# A helical minibinder on a Sphingomonadales exonuclease domain

The surface covered by the binder was a patch of strand, helix and loop on an exonuclease domain-containing protein from Sphingomonadales. It mixed aliphatic and aromatic side chains with histidines and charged groups. All structures and binding outcomes described here were predicted by computation, and none was measured in an experiment.

Target sequence: MKDILTQTDRRVAILDIEASALGAGSYPIEVGVALVQGGPKPIETGARIIRPTPSWRKSGTWSPASEAVHGLSVETLNQHGHDPGEVYSWLNALLGQHVIVATDAPRYDQDWLDRLIDAAGQEQQFTIYHFEVLTHGFSADQHSHLAYLLRRSPIPHRAAPDALRLATKLMEAQLGYPPRTAPMEPTTSD

Starting binder, 66 residues: MTKDEEEFLMYSSRLLELGSDYSEDYFRRGQTPPAGFLAFLEEANTPEVKRLKKKYYELKEKLDRQ

Here is the predicted structure of the unmutated complex.
């Protein structure tokens, strides 16, 4: 398989999911995407905070330690969060066709996606992979550079910035210089 | 993506997760893990890793030939 990050016949996305807690009873509260596009185009980012379902609020786990990290309150999610069905439709529109989707923790992210999908009443149309599959074809120097870049990069603990962090460092390791970035236009507003 | 490419990514992804666990064990023992994914593939011998490595290399060889 040739270099995935530099091909032009399909796109790559980094997906990140923030959750109410770690472990049992946790539910997704924010999804974020960084789209790696071909050529000189910037990496585009987008995110959605998620309004918890009544079921998630009643029987799910809310961790104050997790809240201290991500900074989102249940009140903010209830007032400004998107319906799970809307969020899931947004993800399928972005990720469902000709996109390789990667994350830094596919087992955990899949569990949270499953909760989102169950609430939306729809089916997943994309597979998620460990983000390091994107380094197929990297030289030893590129692997070392990526490790260096990630070690020095702070983790923002919000979904779009976290996804962007991985995407930009992957591309910088591939290219040898930092990529350009931009917020994506919301696909649902168009 | 073809079926073979998709399966290759799935096996690669699973092995990469197991490689992360392998590196964590070195750090817990106060040691530095061997460099890179290839070192993990050479050293790890659990039955799960052996099965995944076999499929990974079969698909890699197939895709390299086109």

The binder lay on this patch mainly through its first helix. Its Phe8, Leu9 and Leu16 supplied hydrophobic packing, and its Ser13 formed a hydrogen bond to the backbone of target His130. Each candidate was made by mutating the baseline, the best binder so far, and was compared with it.

## The N-terminus and the face of the first helix

M1Y was predicted to be strongly damaging. In the binder's opening loop, tyrosine rested against target Arg10 and Ile100 just as methionine had, and binder Ser12 gained packing on target Val133. These contacts did not explain the loss, and the starting design remained the baseline.

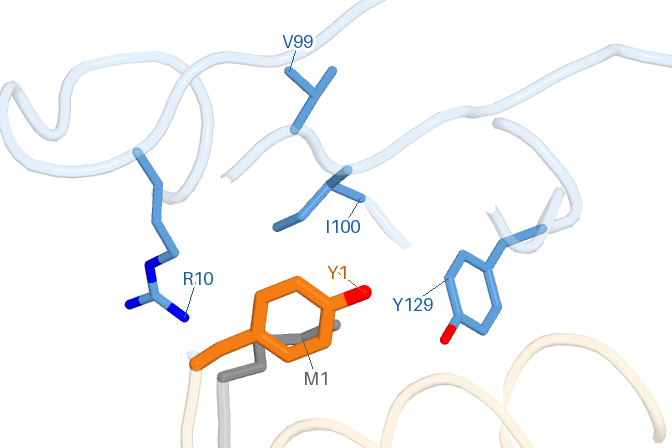
M1Y beside target Arg10, Ile100 and Tyr129, with the old side chain in gray, the new one in orange and target residues in blue. The close-ups each come from a single predicted structure, whose polar contacts are dashed; only those that persist from model to model count as bonds in the text.

L16S was expected to reduce affinity. The helical leucine had covered target His130, Glu132 and Val133, but serine no longer reached the valine, and binder Met1 also lost contact with target Arg10. A small polar group was probably a poor substitute for leucine's hydrophobic surface, and Leu16 stayed.

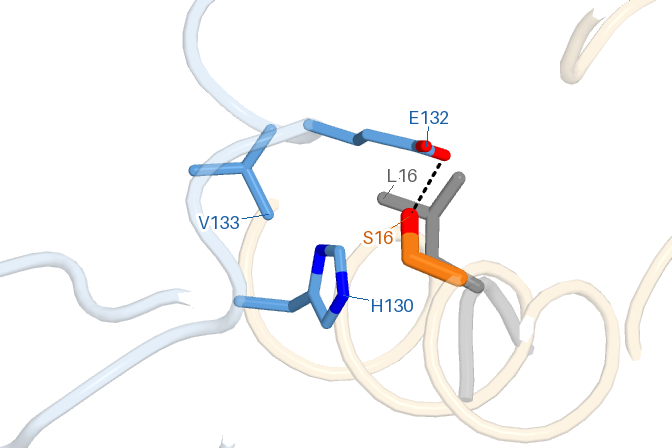
L16S with target His130, Glu132 and Val133.

S13A was predicted to destabilize the complex greatly. Serine had lain against target Tyr129 while bonding to the His130 backbone, whereas the mutant could not be placed reliably on the target. Because alanine lacks only the hydroxyl, the result suggested that this hydrogen bond helped position the helix.

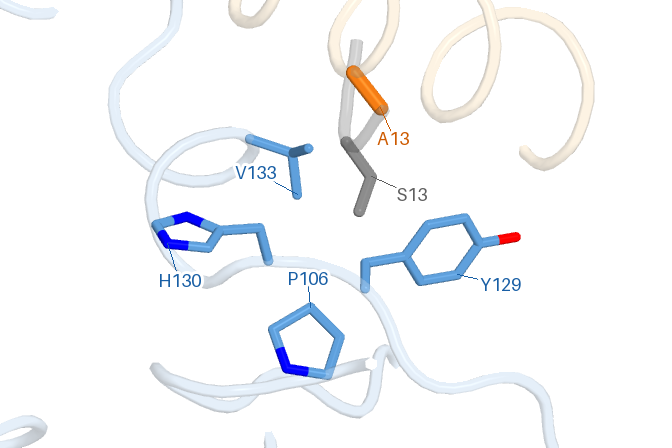
S13A among target Pro106, Tyr129, His130 and Val133.

For E6D + F8Y + E17K, a large drop in affinity was expected. Along the baseline helix, Glu6 had grazed target Tyr129, Phe8 had met target Met1 and His136, and Glu17 had leaned on target Pro106. No dependable binding geometry emerged for the candidate. A lysine near target Arg107 might have been repelled, but no single mutation could be blamed.

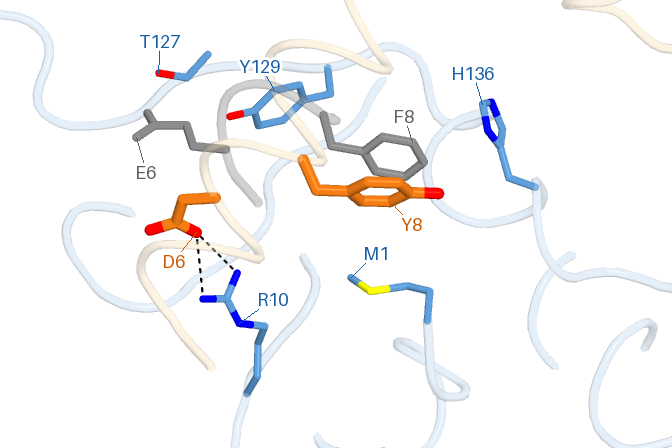
F8Y and E6D with target Met1, Arg10, Tyr129 and His136.

E5I + S12I + S13Y was predicted to be very harmful. Binder Glu5 had packed against target Met1, and Ser12 had brushed target Val133, but the mutant's placement was uncertain. Replacing the hydrogen-bonding Ser13 with a bulky ring was a plausible cause, consistent with S13A, although either isoleucine could have contributed.

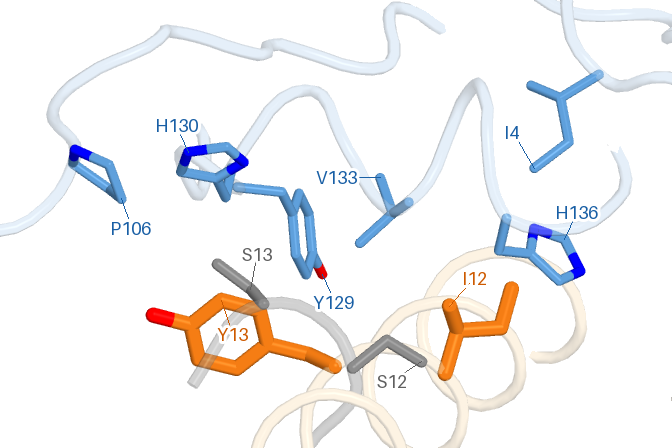
S13Y and S12I near target Tyr129, His130, Val133 and His136.

With F8L, the complex was predicted to be less stable. The phenyl ring had spanned target Met1 and His136, while leucine only skimmed the methionine, and binder Leu9 lost its contact with target Ile100. The ring's reach and flat face seemed to matter. The baseline was still the starting design.

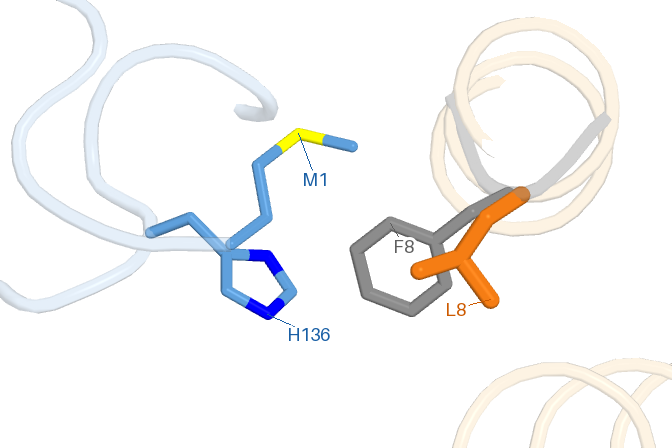
F8L beside target Met1 and His136.

## Around the target's strand residues

M1E was predicted to be tolerated, with essentially no change in affinity. Glutamate gave up methionine's packing on target Arg10 and Ile100 and found no lasting partner, despite a charge complementary to arginine. That packing therefore appeared dispensable, and the penalty for M1Y seemed to come from adding tyrosine rather than removing methionine.

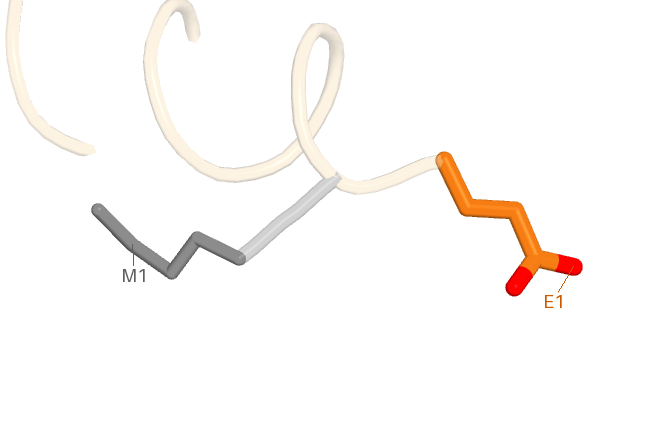
M1E, with the old binder laid onto the new pose and no target residue close enough to draw.

M10Y was predicted to be harmless but no improvement. Methionine in the first helix had packed against target Tyr129, which the new ring touched only lightly. Bringing aromatic side chains near each other evidently did not ensure useful stacking.

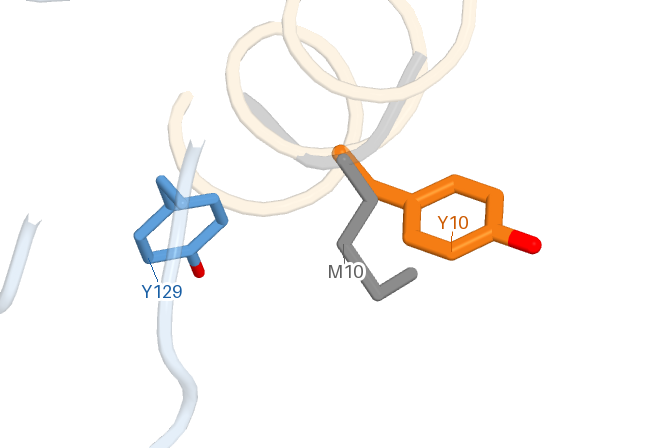
M10Y next to target Tyr129.

M10S was expected to leave affinity about the same. Serine also kept only a glancing contact with target Tyr129. Since both large and small replacements were tolerated, binder position 10 probably contributed little. None of these neutral mutations was carried forward.

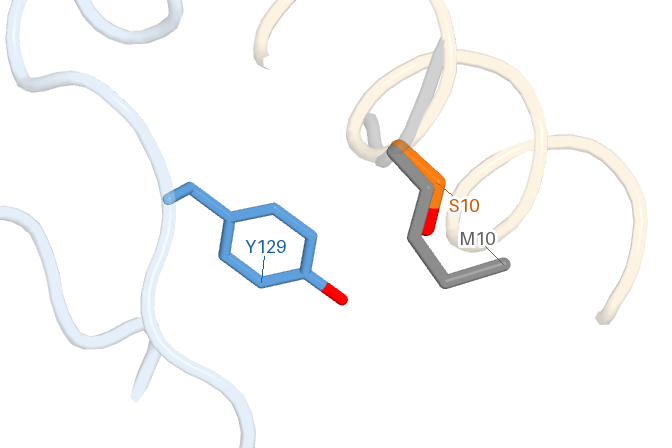
M10S next to target Tyr129.

L9Y was predicted to be damaging. Leucine had nestled among target Met1, Ile100, Tyr129 and Val133, and tyrosine exchanged the Ile100 contact for one with target Ile4. Elsewhere, binder Met1 reached target Tyr129, and binder Phe37 reached target His136 and His143, without making up the loss. The largely hydrophobic site seemed to suit leucine better than a longer ring with a polar tip, and Leu9 was retained.

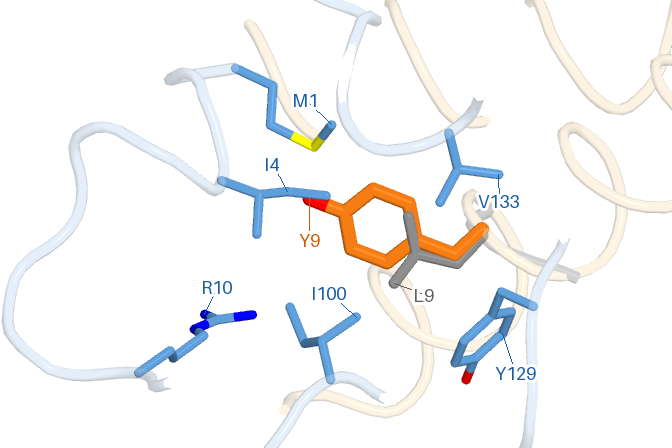
L9Y among target Met1, Ile4, Ile100, Tyr129 and Val133.

## The binder's periphery

T2S + D21P + T46S was predicted to be tolerated, without benefit. Binder loop positions 2 and 46 had no persistent target contacts before or after, and proline removed the faint contact of helical Asp21 with target Arg107. The binder shifted, bringing its Leu9 against target Ile4 and its Phe27 against target Phe131 and Leu150. Proline's tendency to disturb helices may have caused the movement, but it was not tested alone.

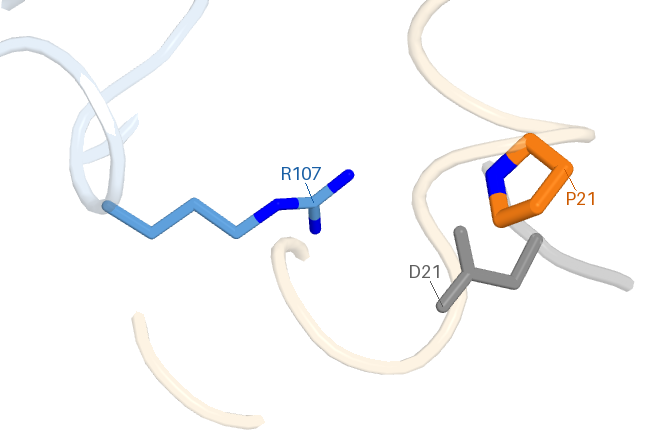
D21P near target Arg107.

E7R + G19S + G36A was expected neither to enhance nor to reduce affinity. These positions in the first and second helices engaged the target in neither version, although binder Pro34 gained packing on target His143. Neither peripheral candidate replaced the baseline.

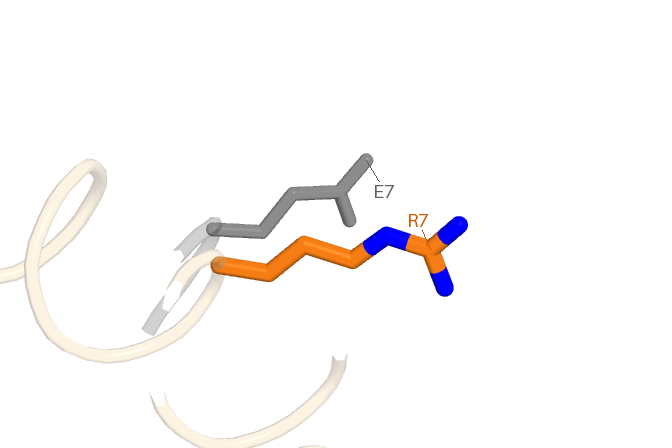
E7R, with no target residue close enough to draw.

## The surface around target Val133 and His136

E5R + F8Y + L9F was predicted to destabilize the complex severely. The original residues had all contacted target Met1, with Phe8 also reaching His136 and Leu9 filling the site beside Val133. The candidate yielded no trustworthy arrangement and was set aside. Crowding at binder position 9 or repulsion between binder Arg5 and target Arg10 was conceivable, but the effects could not be separated.

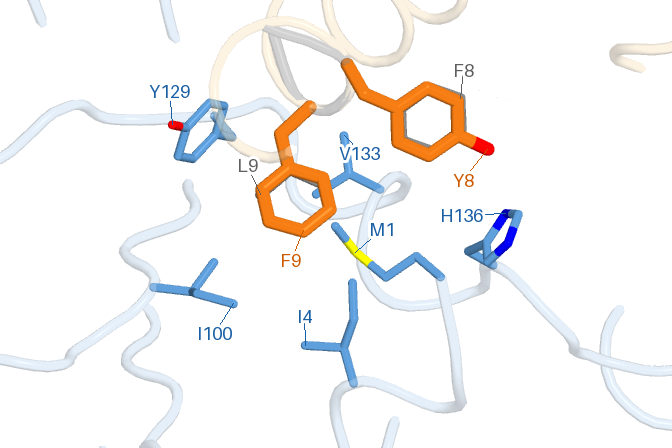
L9F and F8Y, laid onto the earlier design's pose, with target Met1, Ile100, Tyr129, Val133 and His136.

S12Y was expected to enhance affinity greatly. Where serine had scarcely reached target Val133, tyrosine packed against both Val133 and His136. The ring probably filled unused space between the binder's first helix and the target, offering a broad face to the valine and the imidazole. This candidate became the baseline.

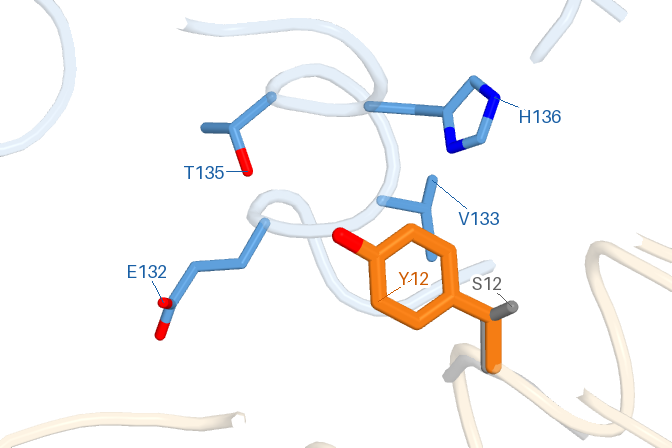
S12Y with target Glu132, Val133, Thr135 and His136.

## The binder's loops and second helix

T2S + Q31E + P34Y, added to the Tyr12 baseline, was predicted to be advantageous. None of the original residues had held a steady target contact, and Ser2 still had none. In the connecting loop, the backbone of Glu31 formed a hydrogen bond to target Arg151, while Tyr34 in the second helix packed against target His143. Binder Phe27 also settled onto target Ala147 and Leu150 and bonded to Arg151 through its backbone. The gain probably reflected this wider footprint, although no mutation could be credited individually. The whole set was kept.

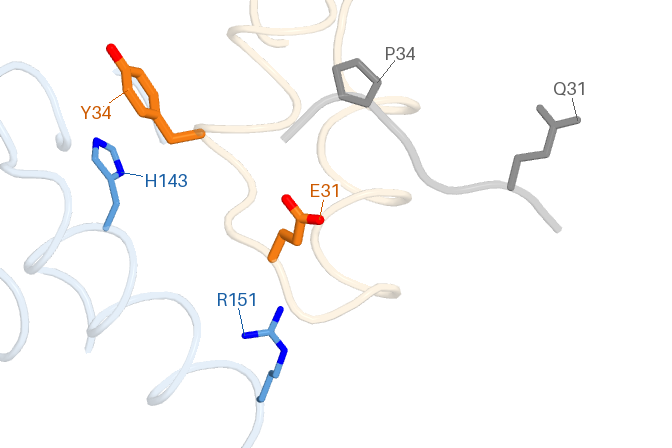
Q31E and P34Y with target His143 and Arg151, the old binder laid onto the new pose.

## The whole interface

The best design carried T2S + S12Y + Q31E + P34Y. Its interface was modelled with confidence, and it was predicted to bind far better than the starting design.

Final binder: MSKDEEEFLMYYSRLLELGSDYSEDYFRRGETPYAGFLAFLEEANTPEVKRLKKKYYELKEKLDRQ

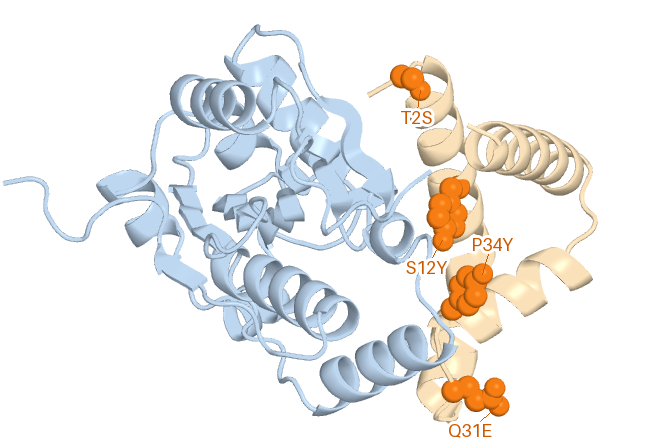
The final complex, with the target in pale blue, the binder in pale orange and side chains that differ from the start as orange spheres.

The predictions favored an interface carried by one face of the binder's first helix. This face held phenylalanine at position 8 against target Met1 and His136, leucines at 9 and 16 around target Val133, and tyrosine at 12 over target Val133 and His136. At position 13 they favored serine, small and able to bond to the backbone of target His130. They also favored extending the footprint onto target His143, Ala147, Leu150 and Arg151, here through aromatic binder residues at 27 and 34 and backbone hydrogen bonds.

Binder position 10 was permissive, and position 1 accepted glutamate. The predictions argued against tyrosine at binder positions 1 or 9, against shrinking Phe8 or Leu16, and especially against removing the Ser13 hydroxyl.